Amino acid replacements in a minibinder against a Lachnospiraceae thioesterase domain-containing protein

Target sequence: MSKQKLEENRDLIVNNRFALHNHVVLTDLEEESAEGYLDVEDDVTNAYGMVHGGAFYALADVIAGMTARGSGHAYVTQTADLHYLASTAEKRIYGHSYVLRRGSKTAVIAAEVTDSKGKKLFLATFTFYCVDGRVAVKREENKRADS

Starting minibinder: SAEELLKDPAMSIELEQLARRVIPMGRERGKGKALPKMSTDEFRALARDFGKRIGLSDPDKIEAIVIFLKRITQ

In silico complex, binder last:
Amino acid sequence: MSKQKLEENRDLIVNNRFALHNHVVLTDLEEESAEGYLDVEDDVTNAYGMVHGGAFYALADVIAGMTARGSGHAYVTQTADLHYLASTAEKRIYGHSYVLRRGSKTAVIAAEVTDSKGKKLFLATFTFYCVDGRVAVKREENKRADS
Amino acid sequence: SAEELLKDPAMSIELEQLARRVIPMGRERGKGKALPKMSTDEFRALARDFGKRIGLSDPDKIEAIVIFLKRITQ
Repeated sequence: MSKQKLEENRDLIVNNRFALHNHVVLTDLEEESAEGYLDVEDDVTNAYGMVHGGAFYALADVIAGMTARGSGHAYVTQTADLHYLASTAEKRIYGHSYVLRRGSKTAVIAAEVTDSKGKKLFLATFTFYCVDGRVAVKREENKRADS
Repeated sequence: SAEELLKDPAMSIELEQLARRVIPMGRERGKGKALPKMSTDEFRALARDFGKRIGLSDPDKIEAIVIFLKRITQ
């Protein structure tokens, strides 16, 4: 289950310089979901000492990108819609991403960031664009998709 | 045992991410030759911090984490 996807992607996960720079740690990877956290250090806080808005995005984008790769294809971020709901004084924030819809060229991925008690701090919806061909989609889910 | 803990990809991959965050990134700069500044005591500090976060304080398991961290950074 999660152990297989993590091991298959070990090098991609541990060599993600952007994630390392922003203190993002990936902890679980499944075919259609991912989990991770971000350690809140001084270099990811804003002028008020709270978690920087960019840090929320960094965590969400990293885990959502790994969720998109569950198809076995390469993706780039095409669009993102972001909602900053609250901040936290905690020293770690937690992310969970999951597939909303996978098409032949695009994947729509949701990401939620919470505190340790599950309070929602940030929500995002990403559209990722497949850059290495076309993704096979299930027949029933693809009845009206022409891509 | 401590060795069995580190066979779990979830544990070893999390540890590797944490180690690479504190060790200078450059494809070859993280190999022990380029990082003489990371002492055994510094590896122990990292291992204890990780253990604290997951509720692990057994000295034998902490030392196994130290050995693992040294191995993946050489």

All structures and binding effects described here are computed predictions rather than experimental measurements.

1. Problem: How does P9K+A10F+R21Y compare with the starting design, the first reference? Solution: The mutant is less likely to bind, by the model, and has no reliable pose. All three positions lie in binder helix 2. Pro9 rests against target Lys3 and Glu7, Ala10 only grazes the target, and Arg21 forms a salt bridge with target Asp39. Tyrosine cannot keep that charge pair, which may contribute.

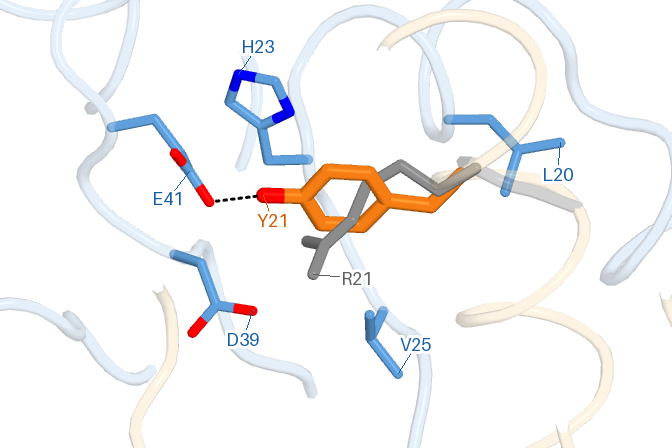
R21Y near target His23, Asp39 and Glu41, with the old side chain gray, the new one orange and target residues blue. Only one of the repeated predictions is pictured each time, with dashes for its possible hydrogen bonds; only those that persist from model to model count as bonds in the text.

2. Problem: What does D8L do in the loop before helix 2? Solution: Binding becomes far less likely in the model, with no dependable placement. Binder Asp8 only brushes target Lys3, so contacts explain little. This loop may need a polar residue to help start the helix.

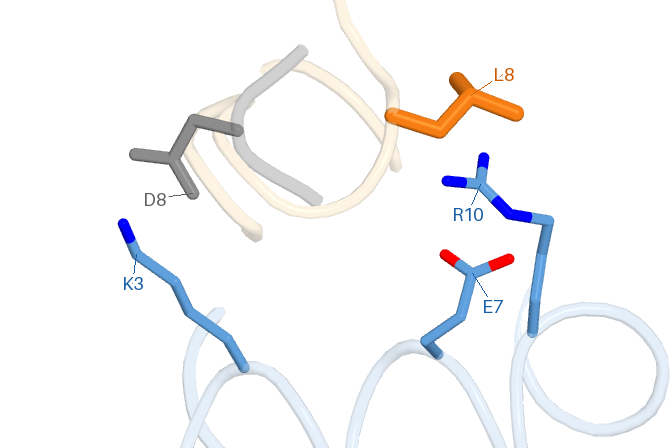
D8L, overlaid on the reference pose, near target Lys3, Glu7 and Arg10.

3. Problem: What follows from P24I in helix 2? Solution: The model finds this mutant more likely to bind, and it becomes the reference. Binder Pro24 has no lasting target contact, whereas isoleucine lies against target Leu20 and His21. Binder Arg53 also gains contact with target Tyr37. Added nonpolar contact and removal of a helix-distorting proline may both help.

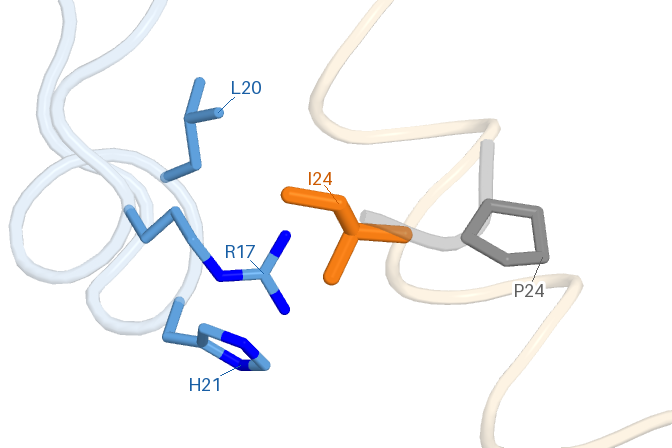
P24I beside target Arg17, Leu20 and His21.

4. Problem: How does D8E+P9V+Q17L+R53M fare? Solution: It is predicted to be far less likely to bind, and its pose is uncertain. Binder Gln17, in helix 2, nestles among target Ile13, Val14, Val25 and Leu26 and hydrogen-bonds to that leucine's backbone. Leucine suits the nonpolar surroundings but cannot make the bond, one possible cause among four replacements.

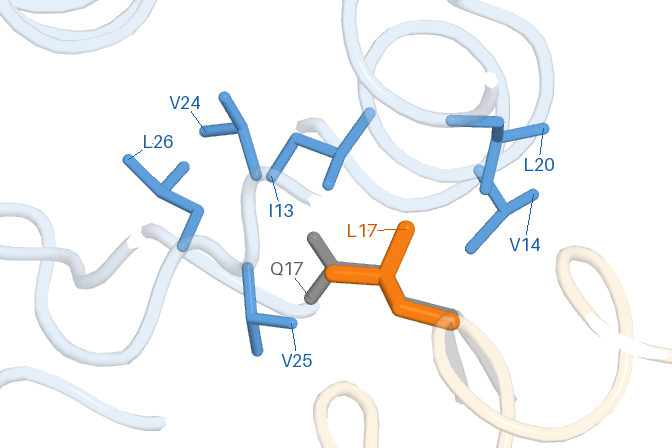
Q17L among target Ile13, Val14, Val25 and Leu26.

5. Problem: What is the effect of I13Q in helix 2? Solution: By the model, the mutant is much less likely to bind. Binder Ile13 fits against target Leu6, Arg10 and Ile13, and with glutamine no convincing complex emerges. A polar amide probably serves this largely hydrophobic patch poorly.

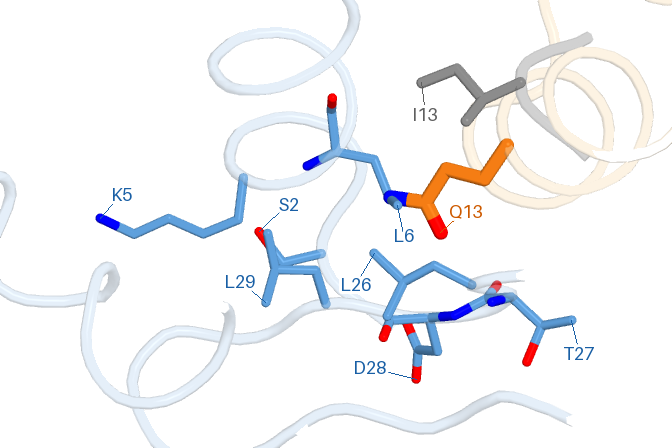
I13Q, overlaid on the reference pose, near target Leu6, Leu26 and Thr27.

6. Problem: What happens with Q17N+E28S+R29K, all in helix 2? Solution: The predicted chance of binding falls sharply, and no pose is trustworthy. Asparagine keeps the amide of binder Gln17 but may be too short to reach the backbone of target Leu26. Serine may likewise miss the hydrogen bond that binder Glu28 makes with target His21. Binder Arg29 has no regular partner.

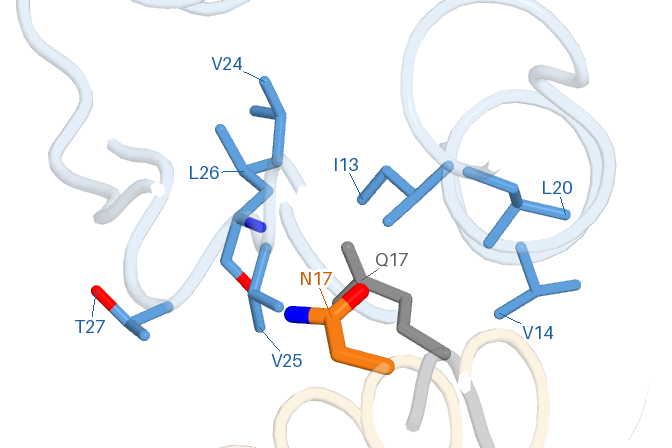
Q17N, overlaid on the reference pose, near target Val14, Val25 and Leu26.

7. Problem: How does helix 2 respond to E14F+E16K+R20N? Solution: The mutant is far less likely to bind, and the model cannot place it reliably. In the reference, binder Glu14 hydrogen-bonds to target Tyr37, binder Glu16 pairs with target Arg10, and binder Arg20 hydrogen-bonds to target Asn15. All are at risk, and lysine would face the target arginine with a like charge.

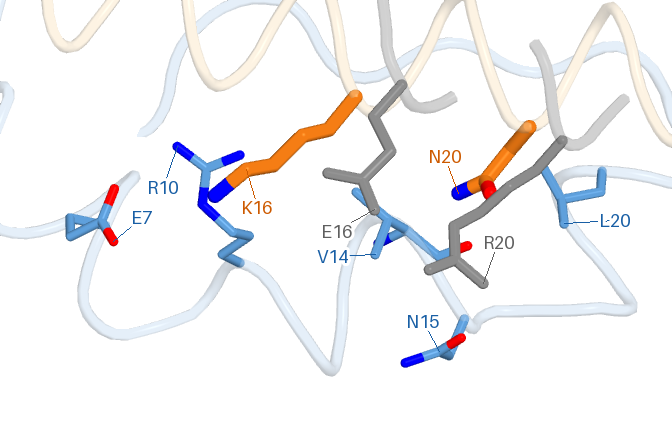
R20N and E16K, overlaid on the reference pose, near target Arg10, Val14 and Asn15.

8. Problem: What does S12A+E28D+R53K change? Solution: Binding is less likely, by the model. Binder Ala12 loses serine's hydrogen bond to target Arg10. In helix 4, binder Lys53 sits by the like-charged target Arg92 instead of Tyr37. These changes may outweigh binder Asp28, which keeps the bond to target His21 and adds a salt bridge with target Arg17.

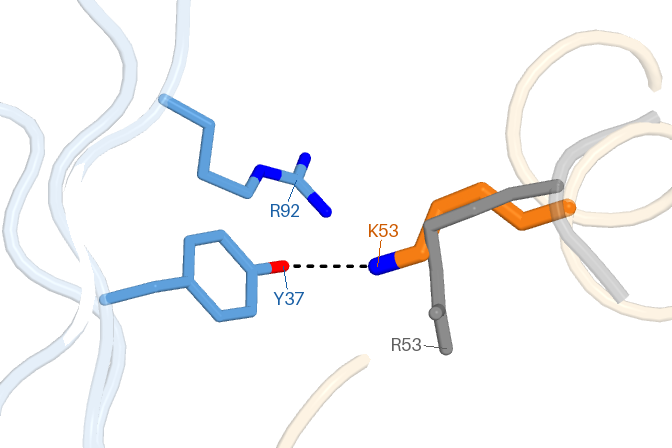
R53K near target Tyr37 and Arg92, with the old binder overlaid on the new pose.

9. Problem: What comes of S12H+I13Y+E16S in helix 2? Solution: The model rates it much less likely to bind and finds no clear pose. All three original binder residues touch target Arg10. Serine cannot preserve the salt bridge of binder Glu16, and the bulkier histidine and tyrosine may crowd the site.

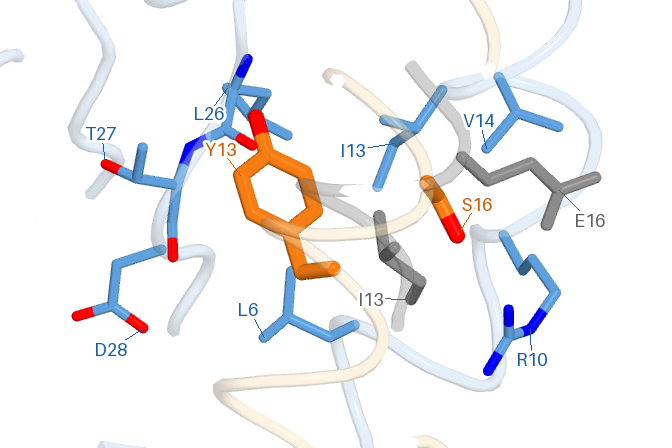
I13Y and E16S, overlaid on the reference pose, near target Leu6, Arg10 and Val14.

10. Problem: Where does D8N+P9T+R27G leave the design? Solution: It is far more likely to bind, by the model, and becomes the reference. Local contacts hardly explain why: binder Asn8 still grazes target Lys3, binder Thr9 still touches target Lys3 and Glu7, and binder position 27 still has no partner. In helix 4, however, Arg53 trades target Tyr37 for a salt bridge with target Glu41, and Ile54 meets target Asp39. No single replacement can be credited.

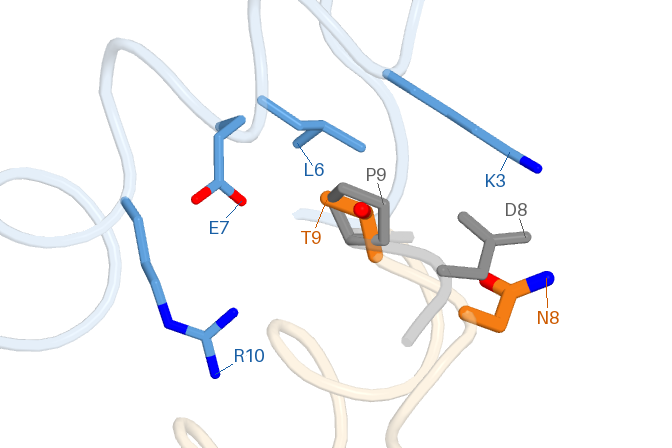
P9T and D8N near target Lys3, Leu6, Glu7 and Arg10.

11. Problem: How does S12A+A34R+R48K perform? Solution: Predicted binding is far less likely. Binder Ala12 again gives up the hydrogen bond to target Arg10, while positions 34 and 48, in helices 3 and 4, stay out of contact. Helix 4 also loses its contacts with target Glu41 and Asp39, and its Arg53 approaches the positive target Arg92. Both losses may matter.

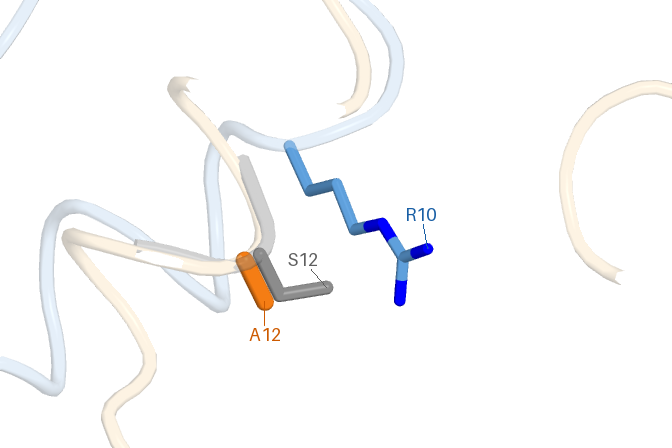
S12A beside target Arg10.

12. Problem: What results from S1G+K31L+F43L+E63D? Solution: This mutant is more likely to bind in the model and takes over as the reference. None of these positions, at the N-terminus and in helices 3, 4 and 5, holds a target contact before or after. Binder Arg21 gains contact with target Leu20 and loses a hydrogen bond to the backbone of target His23. The contacts offer no clear explanation.

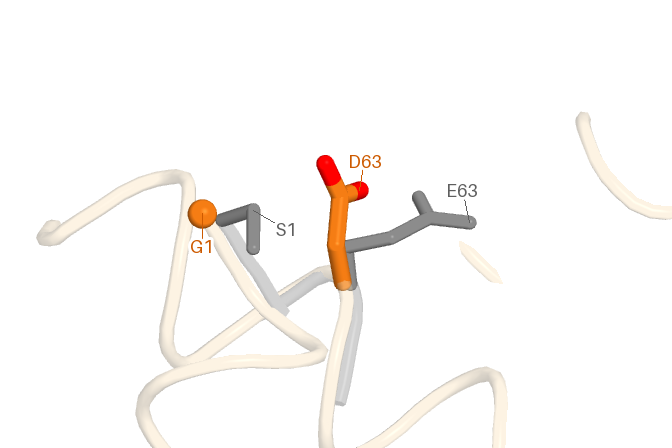
S1G and E63D, with no target residue close enough to draw.

13. Problem: What does E14F do alone? Solution: It makes binding less likely, by the model. The new ring in helix 2 lies against target Val25 and Tyr37 but cannot keep glutamate's hydrogen bond to the tyrosine. Binder Ser12 also loses its backbone bond to target Arg10. Extra nonpolar contact apparently fails to compensate.

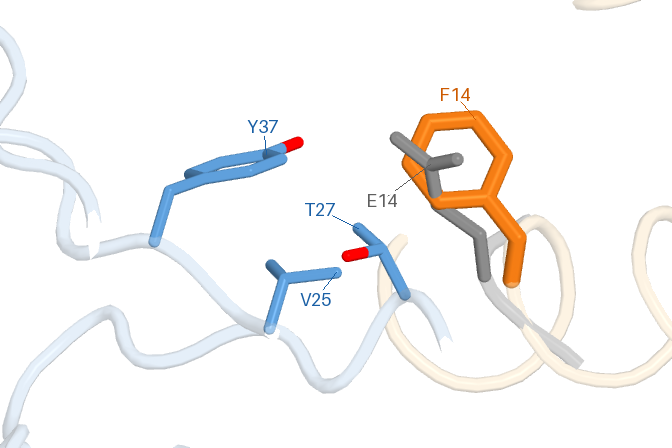
E14F beside target Val25, Thr27 and Tyr37.

14. Problem: How does T9S, early in helix 2, compare? Solution: The model finds it about as likely to bind, and the reference stays. Serine keeps the contact with target Lys3 and adds a hydrogen bond to target Glu7, while binder Ser12 loses its backbone bond to target Arg10. The two changes may cancel.

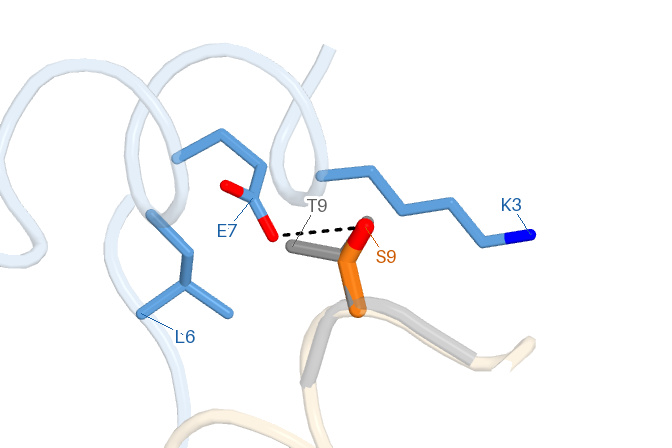
T9S near target Lys3, Leu6 and Glu7.

15. Problem: What is the outcome of Q17W+R53N+I54Y? Solution: The mutant is predicted to be far less likely to bind, with no settled pose. Tryptophan may be too large for the niche of binder Gln17. In helix 4, asparagine cannot form the salt bridge to target Glu41, and tyrosine adds bulk beside target Asp39.

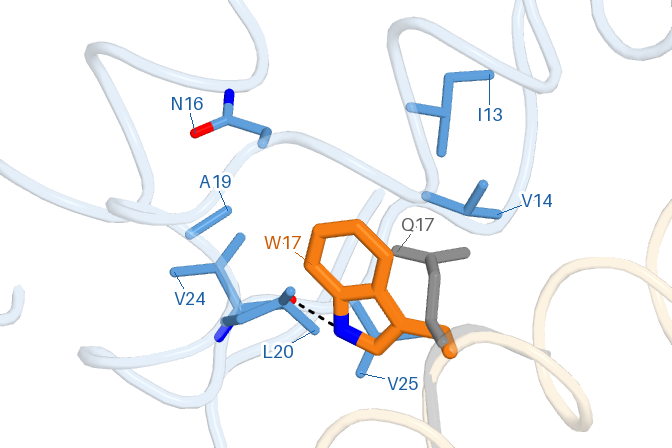
Q17W near target Ile13, Val14, Leu20 and Val25.

16. Problem: What happens under I13V+E16V+R21M+R53K? Solution: Binding becomes much less likely in the model, and placement is unreliable. The binder loses the charges that pair Glu16 with target Arg10 and Arg21 with target Asp39 and Glu41, a plausible cause. The shorter binder Val13 and Lys53 may also fit less well.

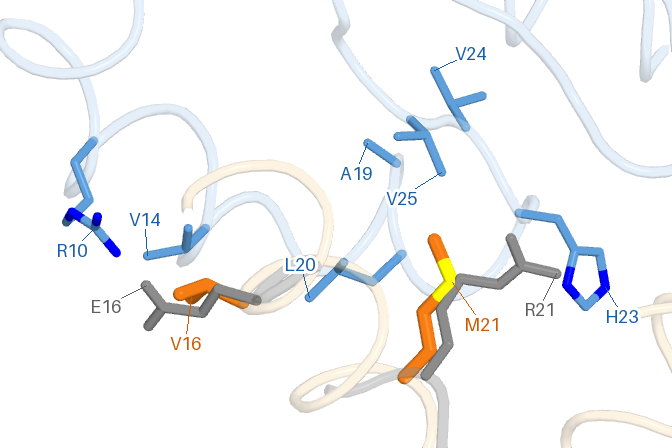
R21M and E16V near target Arg10, Val14, Leu20 and His23.

17. Problem: How does T9M+I13D+E16K+Q17Y fare in helix 2? Solution: By the model it is far less likely to bind, and no credible pose appears. Binder Asp13 would bring charge to the patch at target Leu6, binder Lys16 could repel target Arg10, and binder Tyr17 lacks the amide that bonds to target Leu26. Their effects cannot be separated.

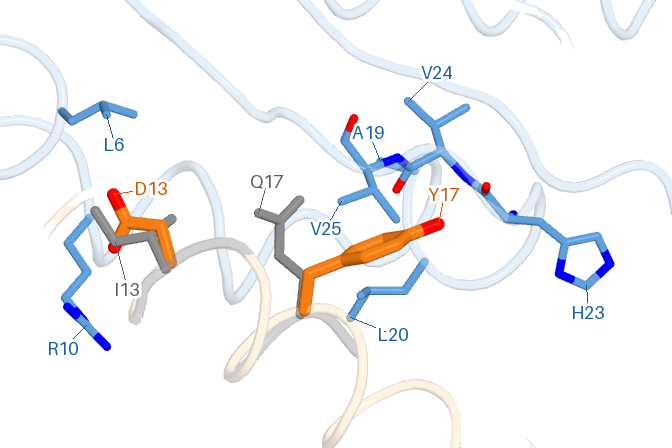
Q17Y and I13D, overlaid on the reference pose, near target Leu6, Arg10 and Val25.

18. Problem: What does I13L+E16Q+I54E bring? Solution: The modelled likelihood of binding drops steeply, leaving the pose in doubt. Binder Leu13 stays hydrophobic but changes shape, binder Gln16 lacks the charge for target Arg10, and binder Glu54 would place an acid beside target Asp39. Any of these could contribute.

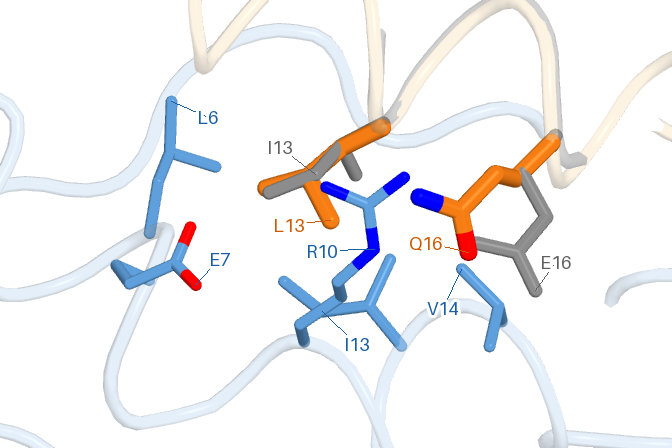
I13L and E16Q, overlaid on the reference pose, near target Leu6, Arg10 and Val14.

19. Problem: What follows from I13T+E14Y+Q17M+R21Y in helix 2? Solution: The mutant is far less likely to bind, by the model, and lacks a dependable pose. Threonine offers target Leu6 less nonpolar surface, methionine forfeits the hydrogen bond to target Leu26, and binder Tyr21 cannot form salt bridges with target Asp39 and Glu41. Together these may undo the interface.

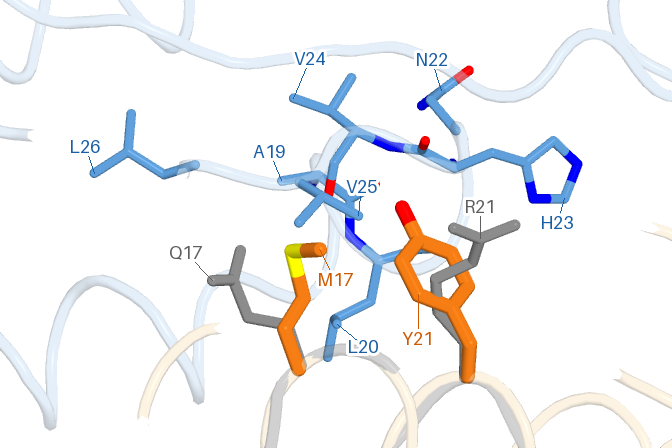
R21Y and Q17M, overlaid on the reference pose, near target Leu20, His23, Val25 and Leu26.

The best design is mutant 12, which carries S1G+D8N+P9T+P24I+R27G+K31L+F43L+E63D. By the model it is far more likely to bind than the starting design, and its interface is confidently predicted.

Final minibinder: GAEELLKNTAMSIELEQLARRVIIMGGERGLGKALPKMSTDELRALARDFGKRIGLSDPDKIDAIVIFLKRITQ

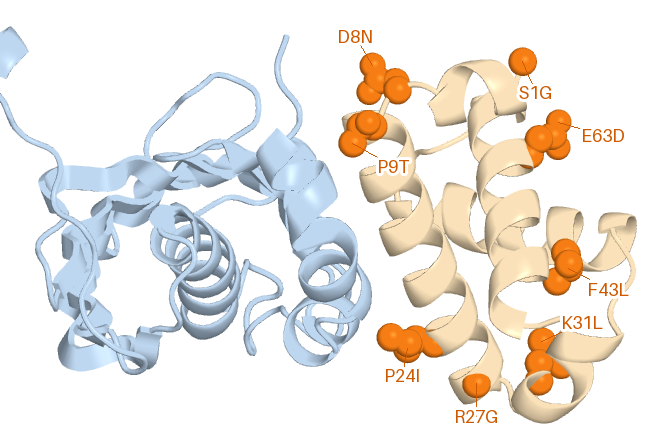
The final complex, with the target pale blue, the binder pale orange and side chains that differ from the start as orange spheres.

The predictions favor an interface carried by binder helix 2. Single replacements support hydrophobic Ile13 against target Leu6 and Arg10, Ile24 against target Leu20 and His21, and hydrogen-bonding Glu14 at target Tyr37. Binder position 9 accepts threonine or serine.

Other preferences are less certain because they rest on combined replacements. Target Arg10 appears to want the binder's small hydroxyl-bearing Ser12 and acidic Glu16. The backbone of target Leu26 suits the long amide of binder Gln17, and target Asn15 suits binder Arg20. The acidic target Asp39 and Glu41 favor the binder's positive Arg21 and Arg53, with Ile54 packed alongside.

The predictions argue against leucine at binder position 8, a polar residue at 13, trading hydrogen bonds or salt bridges for nonpolar bulk, and placing like charges near target Arg10, Asp39 or Arg92.